How does a binder grip a surface that is mostly charged? This site on the signal recognition particle 19 kDa protein, from unclassified Candidatus Bathyarchaeota, is largely helical, with lysines and acidic residues crowding a few nonpolar side chains. Covering a charge costs it its water, so a binder must offer something in exchange.

Target: MKRINGLVIWPAYIDSNKSRSQGRRIPRKLAVKAPKLDEIAKAAKELGFTPKIYPEKAYPRAPYEKSGVVIVTGKIKKTDFIKKLAAKILEARQARERFK

Starting nanobody: QVQLVESGGGLVQAGGSLRLSCAASGNSIFIINAGWYRQTPGSQRELVATIGNSSFGGAGNTNYVDSVKGRFTISGDNAKNTVYLQMSSLKPEDTAVYYCNLRAVVLTGDYRGDYWGQGTQVTVSS

Nothing here has been assayed: structures and binding effects all come from a model. Residues are numbered sequentially along each chain, without an antibody scheme. The nanobody uses its three binding loops, CDR1 to CDR3, and each mutant is built on the running best, initially the starting design.

## Positions 52 and 107

Problem: What is your verdict on arginine in place of Gly52 with tyrosine in place of Leu107: help, hindrance or neither?

Solution: A large predicted hindrance. Gly52 in CDR2 has no steady contact, but Leu107 in CDR3 lies against the target's Asp80, Lys83 and Lys84, its backbone hydrogen-bonded to Lys83. The mutant has no reliable pose; either larger side chain might crowd its surroundings.

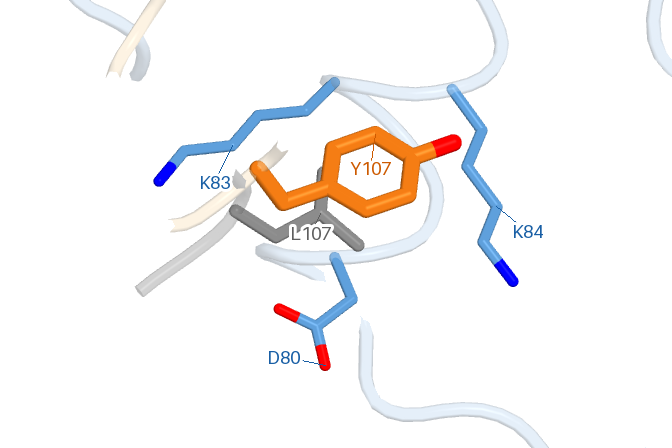
Tyrosine in place of Leu107 near target Asp80, Lys83 and Lys84, with the old side chain gray, the new orange and target residues blue. Dashes in these pictures mark polar contacts in a single prediction; a bond that most other predictions lack is treated as absent in the text.

## Positions 107 and 110

Problem: Could you tell me whether phenylalanine in place of Leu107 and glycine in place of Asp110 improve affinity?

Solution: No, predicted affinity drops sharply, leaving the pose uncertain. In CDR3, Asp110 touches the target's Pro27 and Leu30, makes a backbone hydrogen bond to Lys29 and forms a salt bridge with Lys83. Glycine cannot keep that bridge, and a flat ring may fit worse than leucine.

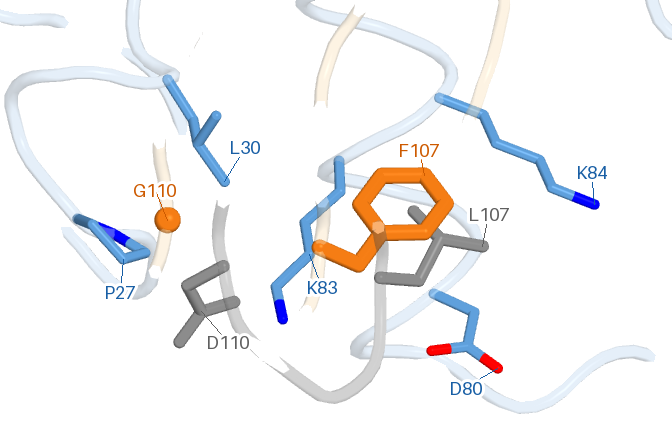
Phenylalanine 107 and glycine 110 with target Pro27, Leu30, Asp80, Lys83 and Lys84.

## Positions 30 and 107

Problem: Would tyrosine in place of Phe30, plus glycine in place of Leu107, outcompete the running best?

Solution: No, it is predicted to lose badly, with no dependable pose. Phe30 in CDR1 rests on the target's Leu47, Lys84 and Lys88, whose lysine stems offer nonpolar surface. Tyrosine may bury a hydroxyl there, while glycine removes leucine's packing.

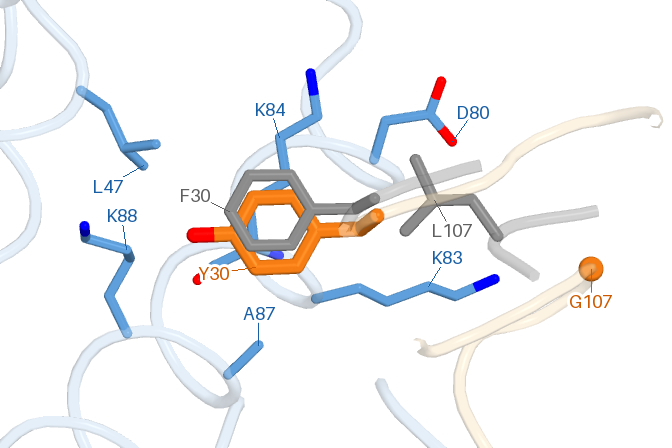
Tyrosine 30 and glycine 107 on the earlier pose, near target Leu47, Lys83, Lys84 and Lys88.

## Positions 53 and 107

Problem: Do tyrosine in place of Asn53 and lysine in place of Leu107 strengthen binding?

Solution: No, modelled binding gets much weaker and no clear pose emerges. Asn53 in CDR2 only grazes the target's Lys88. The new lysine could pair with the target's Asp80, but repulsion from Lys83 and Lys84 may outweigh that.

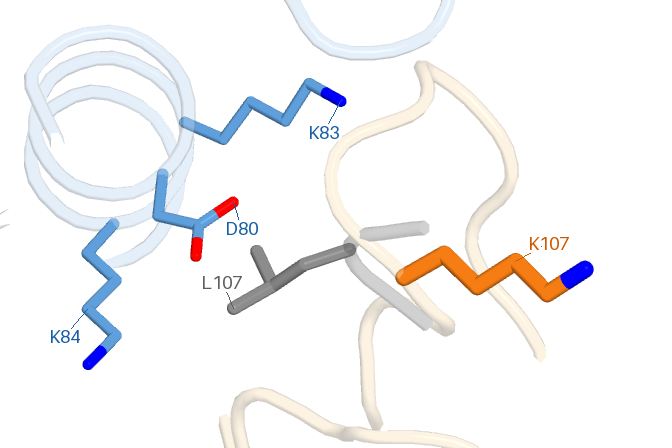
Lysine 107 on the earlier pose, beside target Asp80, Lys83 and Lys84.

## Positions 54 and 111

Problem: Would glutamate in place of Ser54, with threonine in place of Tyr111, be preferred over the running best?

Solution: Yes, it is predicted to bind better and becomes the running best. Like serine, Glu54 in CDR2 touches the target's Glu46, but it adds a salt bridge to Lys88, which plausibly outweighs the neighbouring like charge. In CDR3, Tyr111 skims the target's Lys29 and Leu30, and threonine only Leu30. Either mutation may contribute.

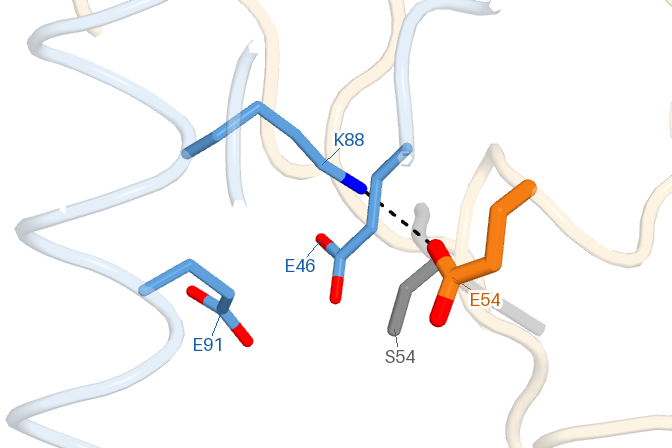
Glutamate in place of Ser54 among target Glu46, Lys88 and Glu91.

## Positions 30, 103 and 107

Problem: Do tyrosine in place of Phe30, glutamate in place of Arg103 and aspartate in place of Leu107 weaken or strengthen association?

Solution: They greatly weaken predicted association, and the pose is unresolved. Arg103 in CDR3 forms a salt bridge with the target's Glu91 and a hydrogen bond with Gln94, although it lies near Arg98. Glutamate could suit Arg98 yet repel Glu91, and both nonpolar contacts are disturbed too.

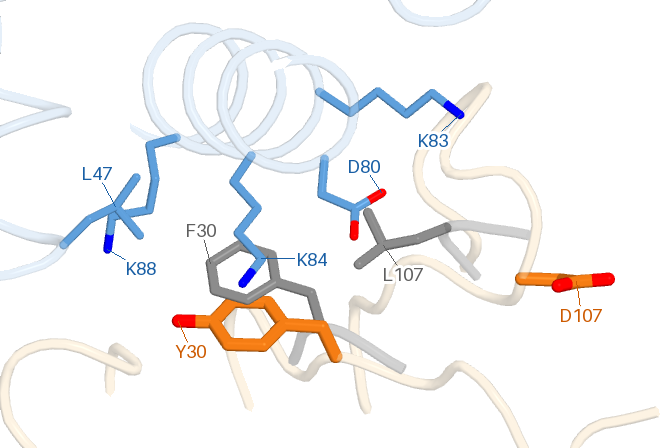
Tyrosine 30 and aspartate 107 on the earlier pose, near target Leu47, Asp80, Lys83 and Lys84.

## Positions 30 and 54

Problem: Are leucine in place of Phe30 and tyrosine in place of Glu54 a help, a hindrance or neither?

Solution: A severe hindrance in the model, which finds no trustworthy pose. Tyrosine gives up the salt bridge to the target's Lys88, and leucine probably covers less of its Leu47 and lysine stems than the ring does.

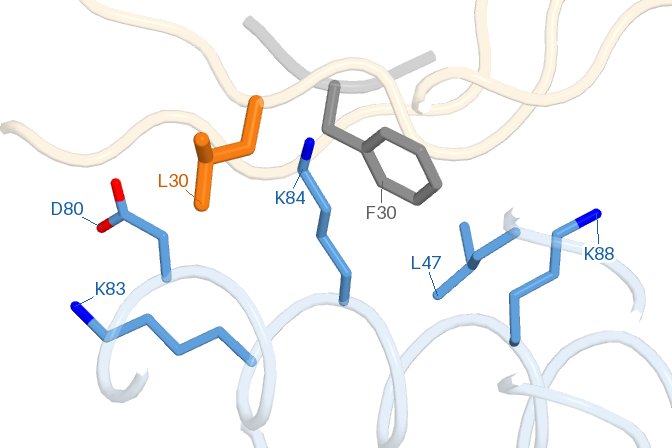
Leucine in place of Phe30 near target Leu47, Lys84 and Lys88.

## Positions 32, 33 and 103

Problem: Would you say affinity improves with methionine in place of Ile32, aspartate in place of Asn33 and glutamate in place of Arg103?

Solution: No, computed affinity falls steeply, with no settled pose. In CDR1, Ile32 contacts the target's Ala87 and Glu91, and Asn33 hydrogen-bonds to Glu91. Replacing both of that glutamate's polar partners with acids may concentrate too much negative charge.

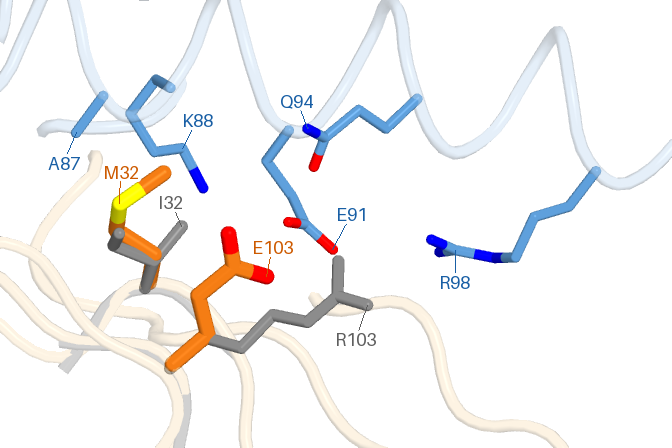
Methionine 32 and glutamate 103 on the earlier pose, near target Ala87, Glu91, Gln94 and Arg98.

## Positions 32 and 33

Problem: Would valine in place of Ile32, plus aspartate in place of Asn33, outcompete the running best?

Solution: Yes, by prediction it would, and it takes over. The pose shifts, and the smaller valine touches the target's Lys88 as well as Ala87 and Glu91. Asp33 trades the hydrogen bond to Glu91 for a like-charge encounter, but gains a salt bridge to the target's Arg96.

Elsewhere, the binder's Leu47 meets the target's Arg98, while its Asn101 and Arg103 hydrogen-bond to Arg96 and the Gln94 backbone, respectively. The gain may belong to this whole rearrangement.

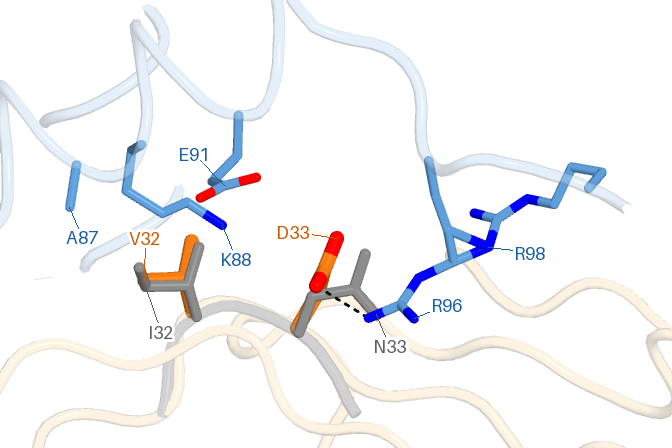
Valine 32 and aspartate 33 with target Ala87, Lys88, Glu91 and Arg96.

## Positions 32 and 107

Problem: Do leucine in place of Val32 and lysine in place of Leu107 strengthen binding?

Solution: No, expected binding is far weaker and the pose doubtful. Leucine branches farther out than valine and may fit poorly against the target's Ala87, while lysine again brings positive charge toward Lys83 and Lys84.

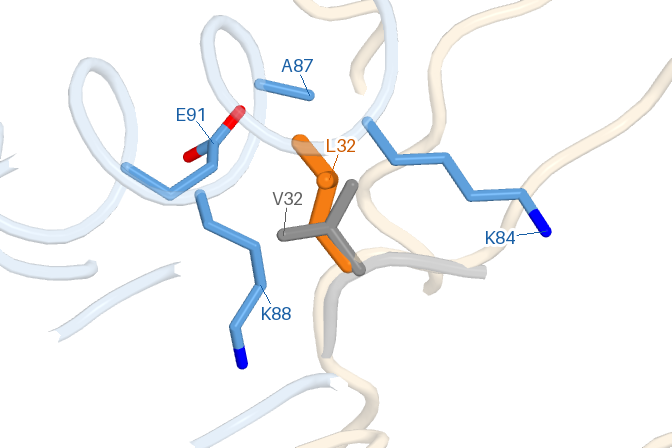
Leucine 32 on the earlier pose, near target Ala87, Lys88 and Glu91.

## Positions 35 and 101

Problem: Would tryptophan in place of both Gly35 and Asn101 be preferred for engaging the target?

Solution: No, the running best is predicted to bind far better. Gly35 in CDR1 brushes the target's Arg96, and Asn101 in CDR3 hydrogen-bonds to it. The mutant lacks a credible pose, perhaps because two bulky rings cannot fit there.

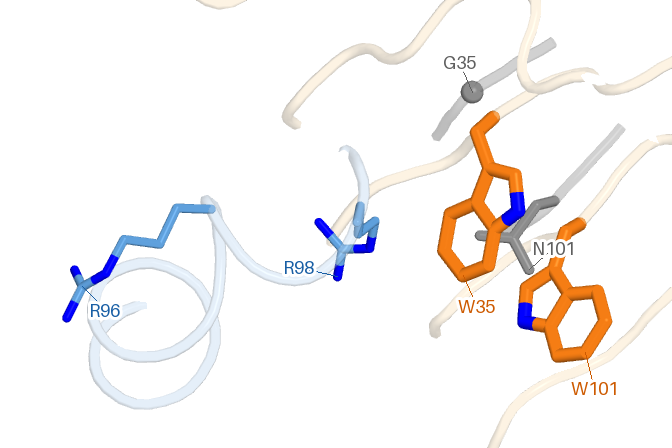
Tryptophans 35 and 101 with target Arg96 and Arg98.

## Positions 33, 109 and 110

Problem: Do asparagine in place of Asp33, alanine in place of Gly109 and glutamate in place of Asp110 weaken or strengthen association?

Solution: They strengthen it in the model, giving a new running best. Glu110 keeps the salt bridge to the target's Lys83 and the Pro27 contact, and now lies along Lys83, while losing Leu30 and the Lys29 hydrogen bond. Ala109 gives up glycine's faint touch on Lys29.

Asn33 rests against the target's Glu91 without repulsion, but loses the Arg96 bridge. The pose shifts again, undoing the extra contacts gained by binder Leu47, Asn101 and Arg103, and Arg103 sits close to the target's Arg98. With so much lost, the contacts do not fully explain the gain.

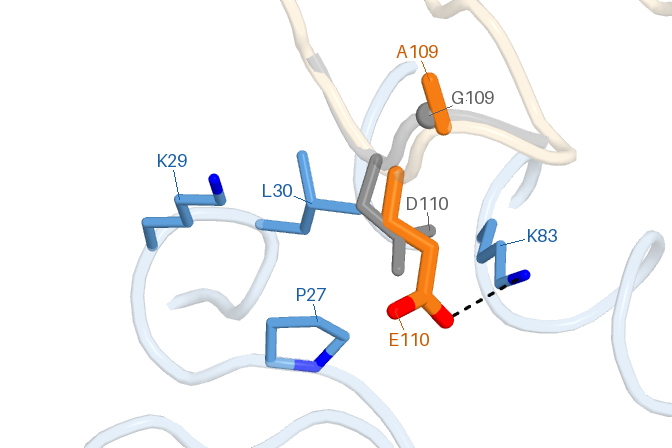
Glutamate 110 and alanine 109 with target Pro27, Lys29, Leu30 and Lys83.

## Positions 107 and 112

Problem: How do you judge serine in place of Leu107 with asparagine in place of Arg112: help, hindrance or neither?

Solution: A major predicted hindrance, without a convincing pose. Arg112 in CDR3 hydrogen-bonds to the target's Lys29 backbone and leans on Leu90. Asparagine is probably too short for both jobs, and serine offers little of leucine's nonpolar surface.

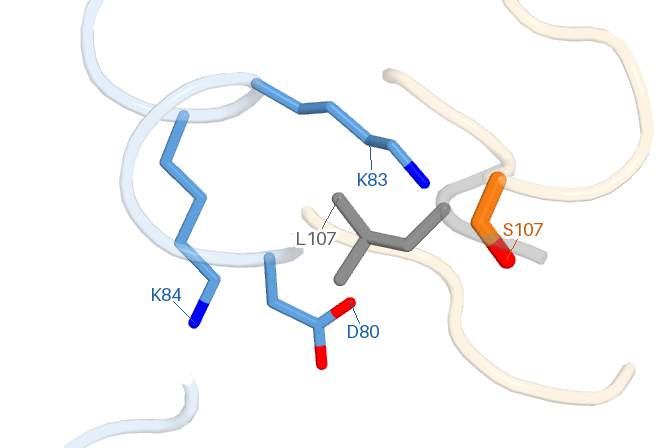
Serine 107 on the earlier pose, beside target Asp80, Lys83 and Lys84.

## Positions 105 and 111

Problem: Can you tell whether histidine in place of Val105 and tyrosine in place of Thr111 improve affinity?

Solution: Predicted affinity drops heavily, and the pose is unclear. These CDR3 residues only skim the target, Val105 at Ala87 and Thr111 at Lys29 and Leu30, so the contacts explain little. The starting design accommodates Tyr111, which casts some suspicion on histidine.

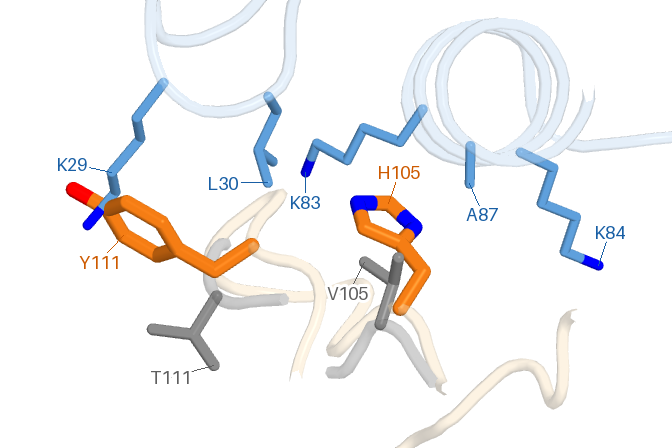
Histidine 105 and tyrosine 111 on the earlier pose, near target Lys29, Leu30 and Ala87.

## Positions 107 and 112 again

Problem: Would asparagine in place of Leu107, plus tryptophan in place of Arg112, outcompete the running best?

Solution: No, it is expected to lose by far, with no firm pose. Tryptophan could cover the target's Leu90 but may miss the Lys29 backbone, and asparagine puts a polar amide against the lysine stems.

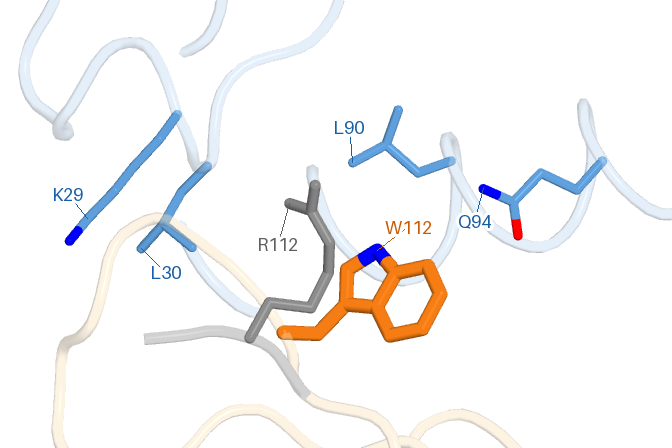
Tryptophan 112 on the earlier pose, near target Lys29, Leu30 and Leu90.

## Positions 30 and 103

Problem: Do leucine in place of Phe30 and tyrosine in place of Arg103 strengthen binding?

Solution: No, computed binding weakens greatly and the placement is unreliable. Tyrosine would ease repulsion from the target's Arg98 but forfeit the Glu91 salt bridge, while the ring against its Leu47 disappears.

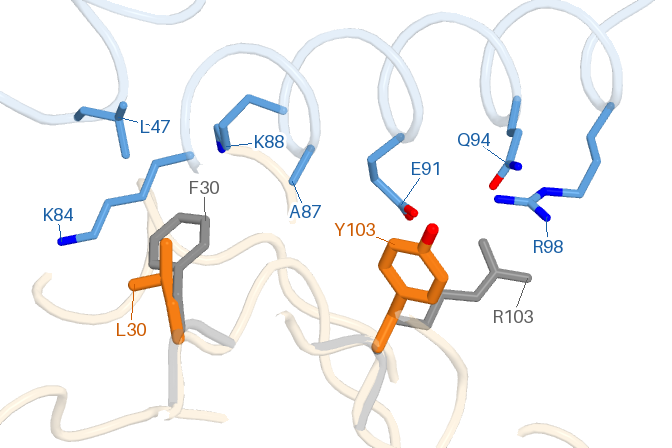
Leucine 30 and tyrosine 103 on the earlier pose, near target Leu47, Lys88, Glu91 and Arg98.

## Positions 33, 53 and 112

Problem: Would aspartate in place of both Asn33 and Asn53, with asparagine in place of Arg112, be preferred over the running best?

Solution: No, the running best binds far better in the model, and the mutant's pose is uncertain. Asn33 touches the target's Glu91, and Asn53 grazes its Leu47 and Lys88. Since Asp33 appears in an earlier improvement, losing arginine's reach to the target's Lys29 and Leu90 seems a likelier cause, though Asp53 may contribute.

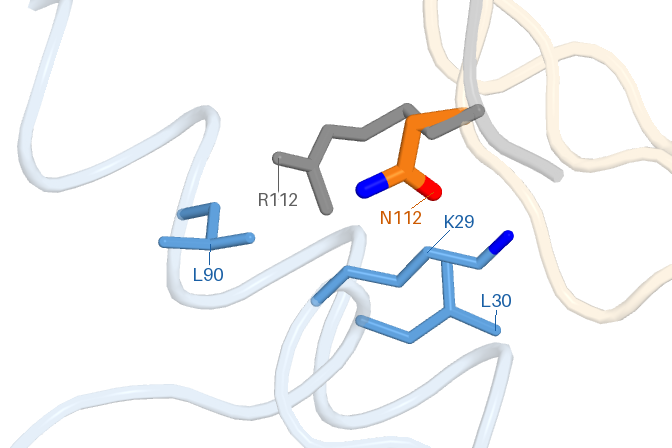
Asparagine 112 on the earlier pose, near target Lys29, Leu30 and Leu90.

## Positions 30 and 103 again

Problem: Do isoleucine in place of Phe30 and glutamine in place of Arg103 weaken or strengthen association?

Solution: They are predicted to weaken it severely, leaving no assured pose. Glutamine can hydrogen-bond but has no charge to pair with the target's Glu91, and isoleucine may not match the ring's spread across Leu47, Lys84 and Lys88.

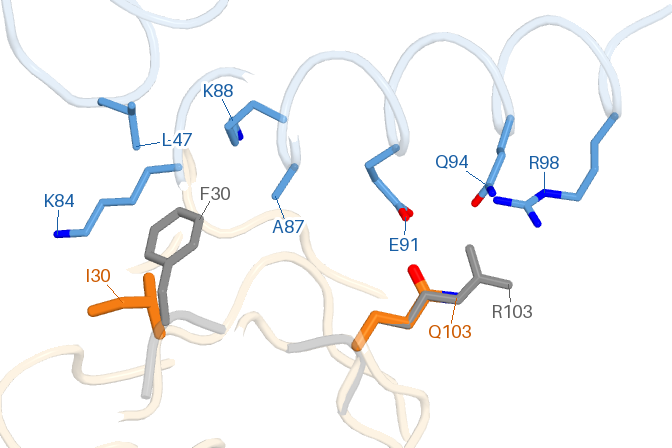
Isoleucine 30 and glutamine 103 on the earlier pose, near target Leu47, Lys88, Glu91 and Gln94.

## What the target wants

The overall best carries Val32, Glu54, Ala109, Glu110 and Thr111. It is predicted to bind far better than the start, with moderate confidence in its interface.

Final nanobody: QVQLVESGGGLVQAGGSLRLSCAASGNSIFIVNAGWYRQTPGSQRELVATIGNESFGGAGNTNYVDSVKGRFTISGDNAKNTVYLQMSSLKPEDTAVYYCNLRAVVLTAETRGDYWGQGTQVTVSS

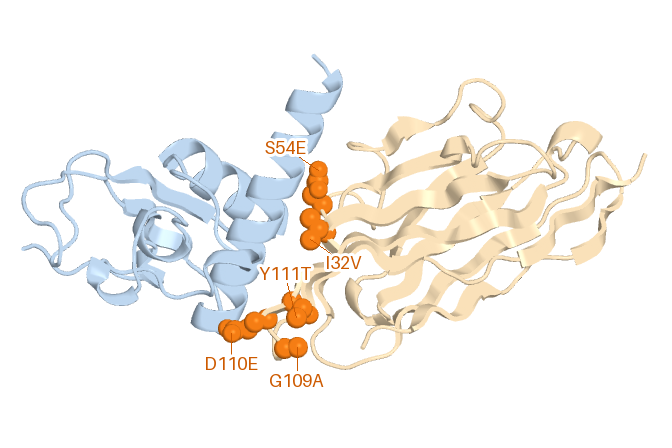
The final complex, target pale blue and binder pale orange, with side chains that differ from the start as orange spheres.

The predictions favor nonpolar packing ringed by charge pairs. The binder's Phe30 and Leu107 cover the target's Leu47 and lysine stems, and compact Val32 sits against Ala87. Acids at binder positions 54 and 110 meet the target's Lys88 and Lys83, with neutral Asn33 beside Glu91. The binder's Arg103 pairs with Glu91, and its Arg112 spans the Lys29 backbone and Leu90.

The predictions argue against replacing Phe30, Leu107 or either arginine, even with similar side chains, and against adding bulk at binder positions 35, 101 and 105. Every mutant combines mutations, so each of these preferences remains an inference.